Mutations in an antibody Fv modelled against a Kribbella integrase family protein

The surface covered by the binder comprised the target's N-terminal loop and one face of a helix near its C-terminus. The target was an AP2-like DNA-binding integrase family protein from an unclassified Kribbella, possibly a single domain of it.

Target: MSRPHLPIGTWGNVRSRAERKDAEGKVVSWRASAYFRDHDGHTREVTASAKTKGAAEHRLLTKLRDRAKITQYS

Starting Fv: VH: QVQLVQSGAEVKKPGSSVKVSCKASGGTFKTYGISWVRQAPGQGLEWMGGILPIIDIANYAQKFQGRVTITADESTSTAYMELSSLRSEDTAVYYCARSMGEYSMSGGFGIWGQGTMVTVSS VL: DIQMTQSPSTLSASVGDRVTITCRASQSIYDDLAWYQQKPGKAPKLLIYKASSLQSGVPSRFSGSGSGTEFTLTISSLQPDDFATYYCQQSMVQVLTFGGGTKVEIK

In silico complex, binder last:
């Protein structure tokens, strides 16, 4: 999938997937990801992992928000 | 059963401001995006902006940048939209709507408020 | 902002007709498209999300298709309840946009 065309300092849609399963097939780690367009014009993938889908997504949003603040000042 | 209940109709003079509320009940508030959409008489839908309360980030359509402020109060599960420097062209029904998915503004708006008529006239 | 163009703007049809409404995006929005139905005096109602997923409680005569820049909403056999205005909406970027709408009228 080609990277989305995003405004600088913004991110696209958050996606999540099962990352790891235990021996019984239970999901024990989730990975959330989104593309972010940095100040230099490059679009990069940002990820976060956690034990639940919601926790991974929340952790990712925190990373994206913090990255947007840094981009604002550079 | 998540519901969005908006404040009542308003009549405003040109140059003034209006602040419309949108109270969510029956579910988690802070992880869902709340958008504001307006519709002038006989016209189409116009997205004004939205907020994701959990990270306290609002985004606005370029047309409204500088005139609209969207906020959320987690303690009351209420979102607000304030539109300033009102003109007659701002006469419309103003809706709030909630995204289907958590942690995103995407996935379509599955839940809508009843709408708030704002009339701007001299 | 991403421009969304709907066609036709107005459509006349009879009960039982197959109706197709088209929505075009000014850039690829992948499958981040929703369709809404609106009747006069009412809030819009979500019909389709993610281009082709049917919202709960929406009749199966409604279907959505497309990806990238071209999307369609199809009503396989128009019913009296379906005379309304239909809107598409993209949500690929943080600034969302609606199409201009398609009014479906009785012929």
């Amino acid at each position: 999938m080609s990277r989305p065309h995003l405004p600088i300092g913004t991110w696209g849609n958050v996606r999540s997937r099962a990352e790891r399963k235990d021996a019984e097939g239970k999901v024990v780690s989730w990975r959330a990801s989104a593309y972010f367009r940095d100040h230099d014009g490059h679009t990069r993938e940002v990820t976060a992992s956690a034990k639940t889908k919601g926790a991974a997504e929340h952790r990712l949003l925190t990373k994206l928000r913090d990255r947007a603040k840094i981009t604002q000042y550079s | 059963q998540v519901q969005l209940v908006q404040s009542g109709a308003e009549v405003k003079k040109p140059g003034s401001s209006v602040k419309v509320s949108c109270k969510a009940s029956g579910g988690t508030f802070k992880t869902y995006g709340i958008s504001w959409v307006r519709q002038a008489p006989g016209q189409g839908l116009e997205w004004m902006g939205g907020i994701l309360p959990i990270i306290d980030i609002a985004n606005y359509a370029q047309k409204f940048q500088g005139r609209v402020t969207i906020t959320a109060d987690e303690s009351t599960s209420t979102a607000y939209m304030e539109l300033s420097s009102l003109r007659s062209e701002d006469t419309a029904v103003y809706y709030c709507a909630r995204s289907m998915g958590e942690y995103s503004m995407s996935g379509g708006f599955g839940i809508w408020g009843q709408g708030t008529m704002v009339t701007v006239s001299s | 902002d991403i421009q969304m163009t709907q066609s036709p703007s107005t459509l006349s049809a009879s009960v039982g007709d197959r109706v197709t409404i088209t929505c075009r995006a000014s850039q690829s929005i992948y499958d981040d498209l929703a369709w809404y139905q609106q009747k006069p005096g009412k809030a819009p109602k979500l019909l389709i999300y993610k281009a082709s997923s049917l919202q709960s409680g929406v009749p199966s005569r409604f279907s959505g298709s497309g990806s990238g820049t071209e999307f369609t909403l199809t009503i396989s056999s128009l019913q009296p309840d379906d005379f309304a205005t239909y809107y598409c909406q993209q949500s690929m970027v943080q600034v969302l946009t609606f199409g201009g709408g398609t009014k479906v009228e009785i012929k």

All structures were computed, and each effect reported here came from a model's assessment of the interface rather than from measurement. Residues were numbered sequentially along each chain, with Fv positions marked heavy or light. Each round tested a mutation in the parent, the best design up to that point.

In round 1, the light p.Gln94Leu variant was predicted to be a much weaker binder than the parent. Gln94, in CDR-L3, had packed against target Thr10 and hydrogen-bonded to the backbone of target Trp11. Leucine cannot form that bond, which may explain why the variant could not be placed reliably.

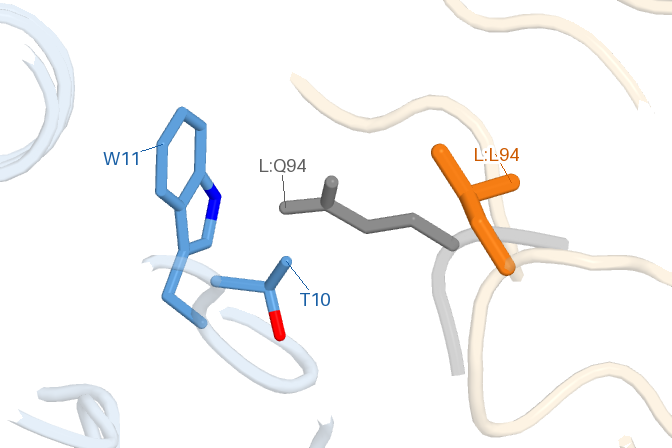
Light p.Gln94Leu overlaid on the parent's pose near target Thr10 and Trp11, with the old side chain gray, the new one orange and target residues blue. Here and below, any dashes link polar atoms that lie close in one sampled model; the text follows the consensus of the predictions, so the two can differ.

In round 2, light p.Met92Phe moved predicted binding downward. Phenylalanine lay against target Pro4, as methionine had, but nearby light Gln94 lost its contacts with target Thr10 and Trp11. The rigid ring may have suited CDR-L3 less well than the flexible methionine.

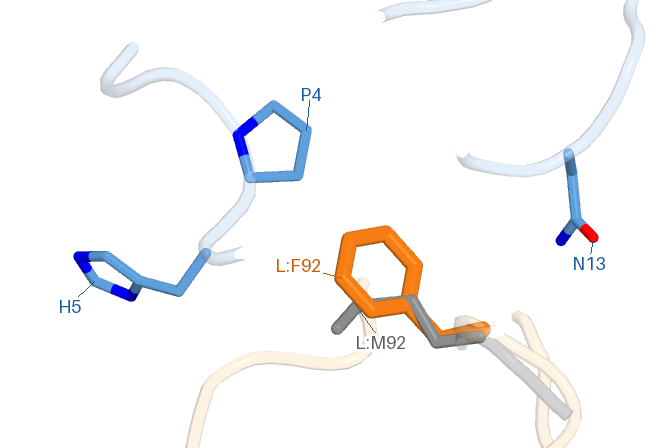
Light p.Met92Phe with target Pro4, His5 and Asn13.

In round 3, the heavy p.Tyr103Arg form performed better in the model and became the parent. Arginine retained this CDR-H3 position's packing along target Gly54, Glu57, His58 and Leu61 and added a salt bridge to Glu57. The charge pairing probably outweighed the loss of light Gln94's contacts with target Thr10 and Trp11.

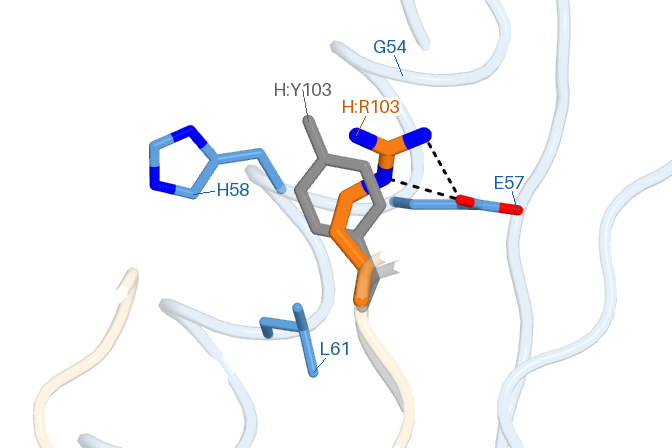
Heavy p.Tyr103Arg with target Gly54, Glu57, His58 and Leu61.

In round 4, with heavy p.Ile57Val, the Fv was expected to grip the target better, and the mutation was kept. Isoleucine, in CDR-H2, had rested against target Arg65, whereas valine met both Arg65 and Trp11. Light Gln94 also regained its contacts, suggesting that the slightly smaller side chain let the target loop settle more closely.

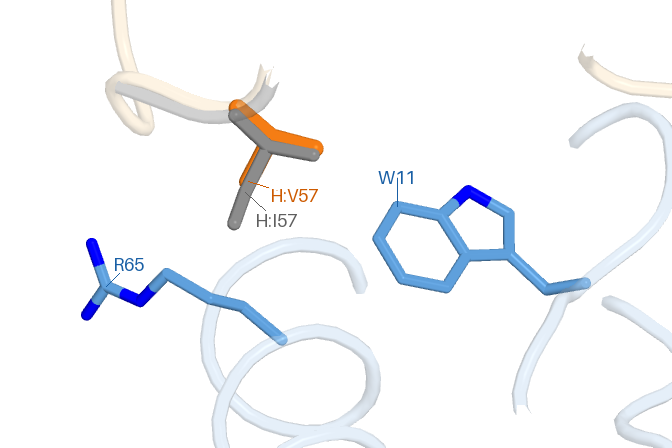
Heavy p.Ile57Val with target Trp11 and Arg65.

In round 5, heavy p.Arg103Ser yielded a far looser predicted binder. Serine touched and hydrogen-bonded to target Glu57, but the salt bridge and the rest of the packing along the helix disappeared. Heavy Val57, light Ser91 and light Gln94 also lost contacts. A short polar group apparently could not replace arginine's reach and charge.

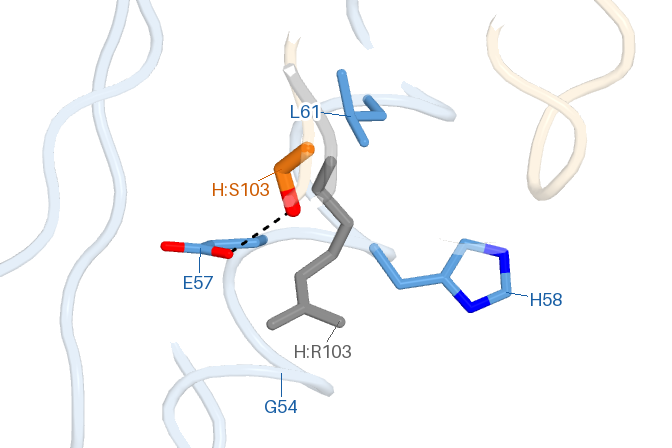
Heavy p.Arg103Ser with target Gly54, Glu57, His58 and Leu61.

In round 6, the light p.Val93Asp variant was computed to be much weaker than the parent. Valine had only grazed target His5, Leu6 and Pro7, yet the variant had no dependable binding arrangement. Placing a carboxylate beside this largely nonpolar stretch may have been costly.

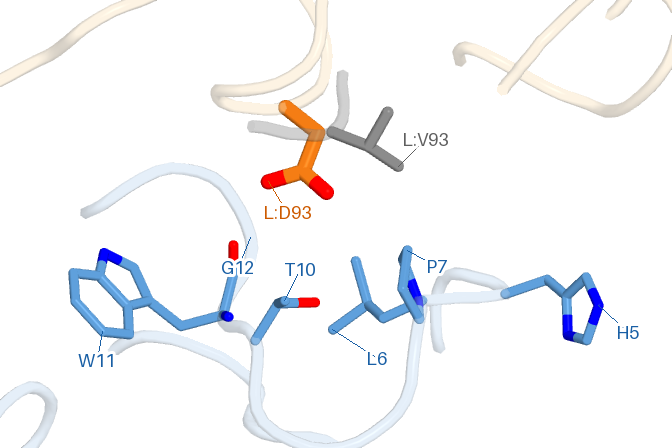
Light p.Val93Asp overlaid on the parent's pose near target His5, Leu6, Pro7, Thr10, Trp11 and Gly12.

In round 7, modelled binding fell steeply after heavy p.Ile55Ser. The CDR-H2 isoleucine had packed against target Trp11 and Leu61, while its backbone hydrogen-bonded to target Arg65. With serine, the docking became uncertain, probably because the hydrophobic bulk bridging the target's loop and helix was gone.

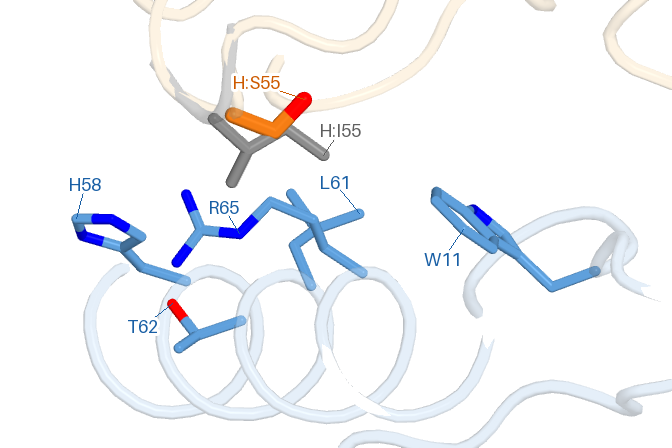
Heavy p.Ile55Ser overlaid on the parent's pose near target Trp11, His58, Leu61, Thr62 and Arg65.

In round 8, the light p.Gln27Tyr form was predicted to perform about on a par with the parent, which was retained. Both residues at this CDR-L1 position packed against target His5 and hydrogen-bonded to its backbone. Either large polar side chain seemed able to fill the role.

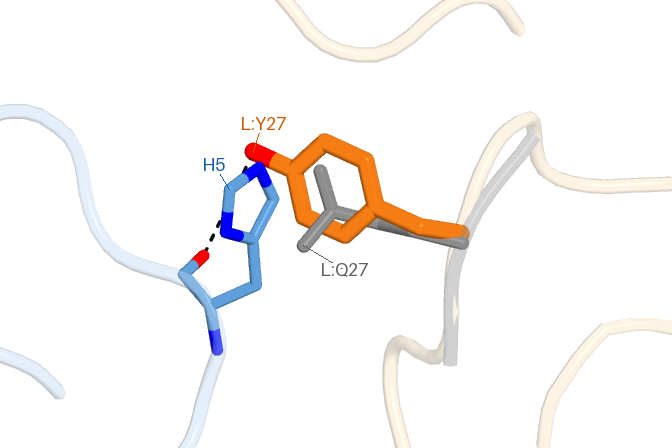
Light p.Gln27Tyr with target His5.

In round 9, with light p.Met92Leu, the computed grip was far worse. Leucine lost methionine's packing against target Pro4 and only brushed target Gly12 and Asn13, while light Gln94 lost its hold on target Thr10 and Trp11. Despite similar hydrophobicity, the branched side chain appeared to fit poorly.

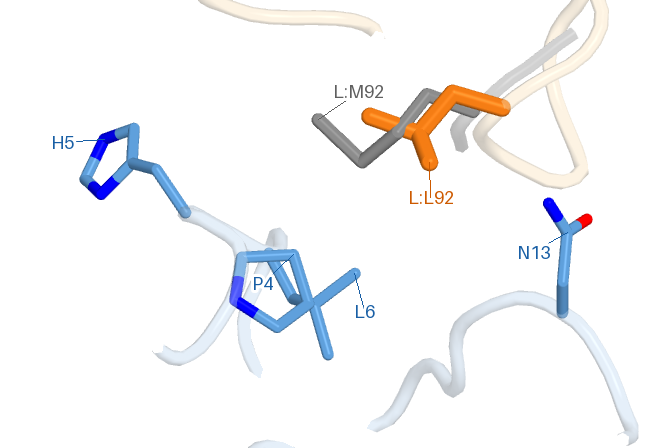
Light p.Met92Leu with target Pro4, His5, Leu6 and Asn13.

In round 10, light p.Tyr30His gave a tighter predicted binder, which became the parent. Tyrosine, in CDR-L1, had packed against target Pro4 and hydrogen-bonded to the backbone of target Arg3. Histidine kept the Pro4 contact, added packing against target Met1 and bonded to target Ser2 instead. The smaller ring may have matched the N-terminus more closely.

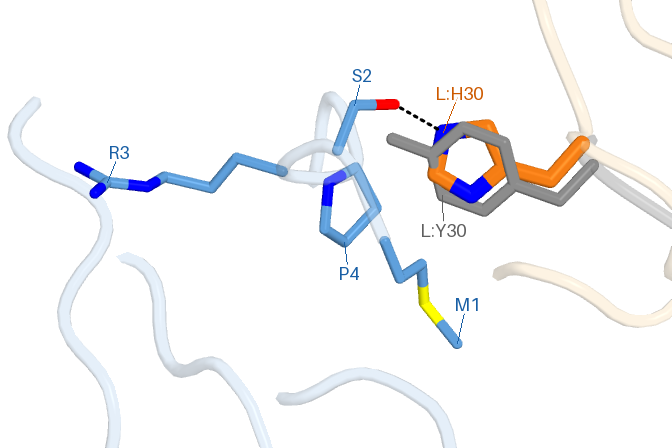
Light p.Tyr30His with target Met1, Ser2, Arg3 and Pro4.

In round 11, the light p.Gln27Ala variant was expected to bind much more weakly than the parent. Alanine lost both the packing and the hydrogen bond at target His5. Light Ser91 also lost its backbone bond to target Asn13, although heavy Ile55 gained packing against target Arg65. Together with round 8, this suggested that light position 27 needed length and a polar tip.

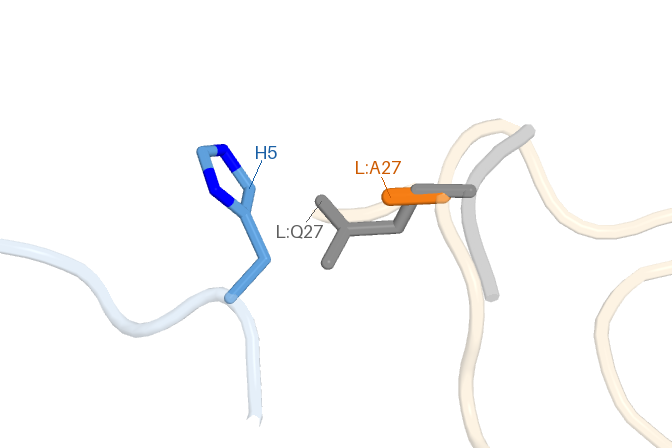
Light p.Gln27Ala with target His5.

In round 12, light p.Met92Leu, now in the parent carrying light His30, sent predicted binding sharply downward. This time leucine preserved the packing against target Pro4, but the bond from light Ser91 to target Asn13 was lost. Touching Pro4 was thus insufficient, and the unbranched shape of methionine may have mattered to the surrounding loop.

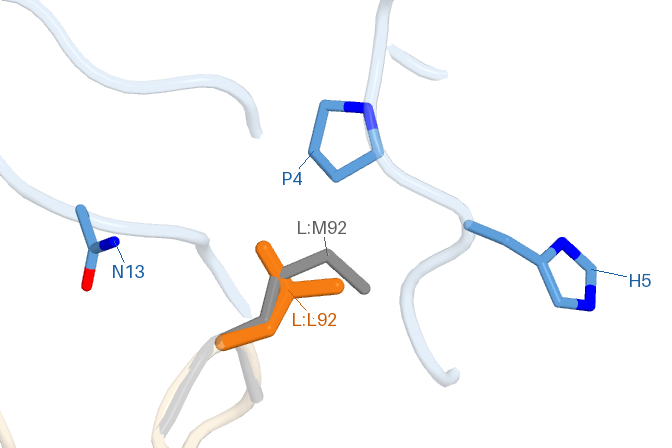
Light p.Met92Leu with target Pro4, His5 and Asn13.

In round 13, the heavy p.Ser106Lys form performed far worse than the parent in the model. The CDR-H3 serine had hydrogen-bonded to target Asn13, and no trustworthy complex emerged with lysine. A long, charged side chain may have crowded a site also approached by light Asp32 and Ser91.

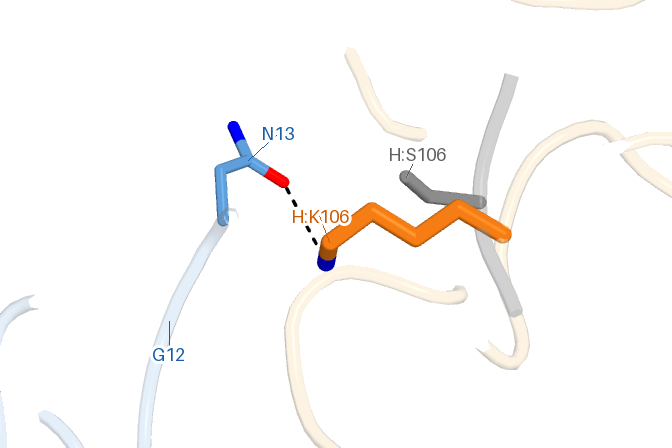
Heavy p.Ser106Lys with target Gly12 and Asn13.

In round 14, with heavy p.Ser104Gly, the predicted grip was about the same, and the parent was unchanged. Neither residue at this CDR-H3 position made a lasting target contact. Heavy Ser106 lost its bond to target Asn13 without evident cost, implying that lysine's effect in round 13 went beyond removing that bond.

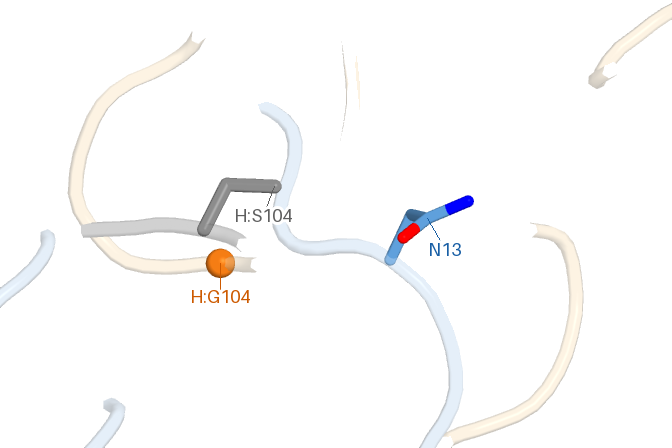
Heavy p.Ser104Gly with target Asn13.

In round 15, heavy p.Val57Ala produced a looser binder in the prediction. Alanine made neither of valine's contacts with target Trp11 and Arg65, and new packing of heavy Ile55 against Arg65 apparently did not compensate. Valine seemed to offer the right size, between alanine and isoleucine.

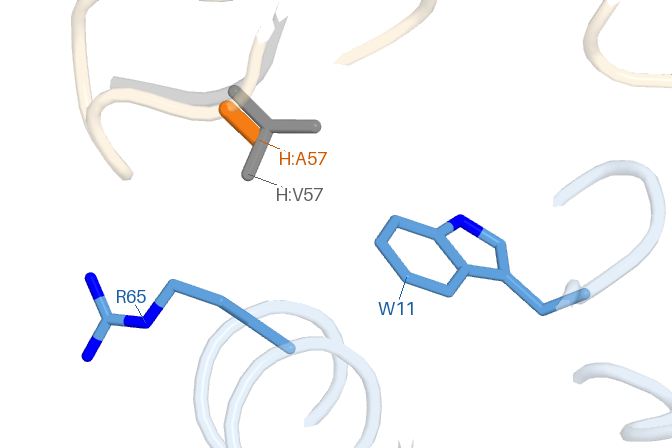
Heavy p.Val57Ala with target Trp11 and Arg65.

In round 16, the light p.Asp32Thr variant was modelled as a much weaker binder than the parent. Aspartate, in CDR-L1, had hydrogen-bonded to target Asn13, and the threonine variant had no well-defined position on the target. Its shorter, branched side chain was probably a poor substitute for the carboxylate.

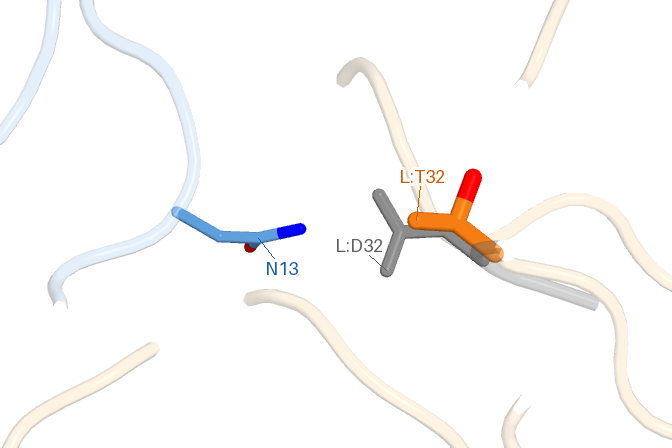
Light p.Asp32Thr overlaid on the parent's pose near target Asn13.

In round 17, computed binding dropped far below the parent's after heavy p.Leu52Glu. The CDR-H2 leucine had packed against target Leu61, whereas glutamate made no persistent contact, as might be expected of a charge facing a hydrophobic patch. Heavy Ile55 and light His30 gained contacts, but heavy Ser106 and light Gln94 lost some, and light Lys50 came near the like-charged target Arg15.

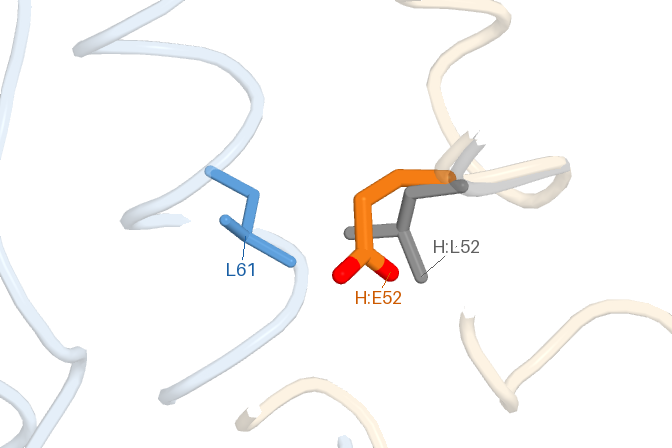
Heavy p.Leu52Glu with target Leu61.

The best design overall carried heavy p.Tyr103Arg, heavy p.Ile57Val and light p.Tyr30His. It was predicted to bind far better than the starting Fv, and its interface was modelled with confidence.

Final Fv: VH: QVQLVQSGAEVKKPGSSVKVSCKASGGTFKTYGISWVRQAPGQGLEWMGGILPIIDVANYAQKFQGRVTITADESTSTAYMELSSLRSEDTAVYYCARSMGERSMSGGFGIWGQGTMVTVSS VL: DIQMTQSPSTLSASVGDRVTITCRASQSIHDDLAWYQQKPGKAPKLLIYKASSLQSGVPSRFSGSGSGTEFTLTISSLQPDDFATYYCQQSMVQVLTFGGGTKVEIK

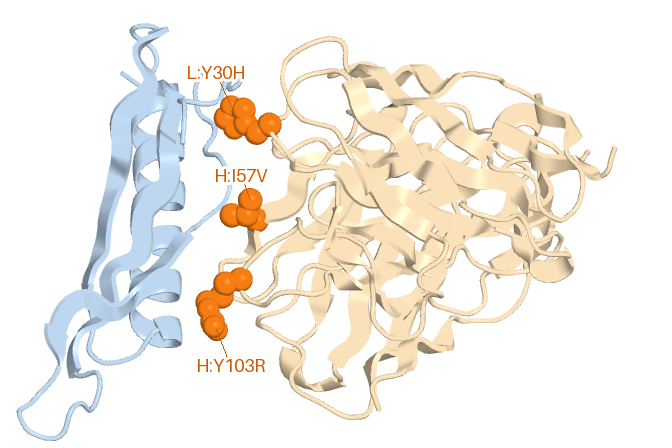
The whole final complex, with the target pale blue, the binder pale orange and side chains differing from the start as orange spheres.

On the target helix, the predictions favored a long, positive side chain at heavy 103, lying along the surface and pairing with target Glu57. They favored hydrophobic CDR-H2 residues around target Trp11, His58, Leu61 and Arg65: heavy Leu52, Ile55 and Val57, alongside the untested Ile54. On the target's N-terminal loop, they favored histidine at light 30, glutamine or tyrosine at light 27, methionine at light 92, valine at light 93 and glutamine at light 94. Target Asn13 was best served by compact hydrogen-bonding partners, namely light Asp32, heavy Ser106 and the backbone of light Ser91.

The predictions argued against polar or charged residues at heavy 52, heavy 55 and light 93, and against very short side chains at heavy 57, heavy 103 and light 27. They also disfavored lysine at heavy 106, leucine or phenylalanine at light 92, and replacements that gave up the carboxylate of light Asp32 or the amide of light Gln94.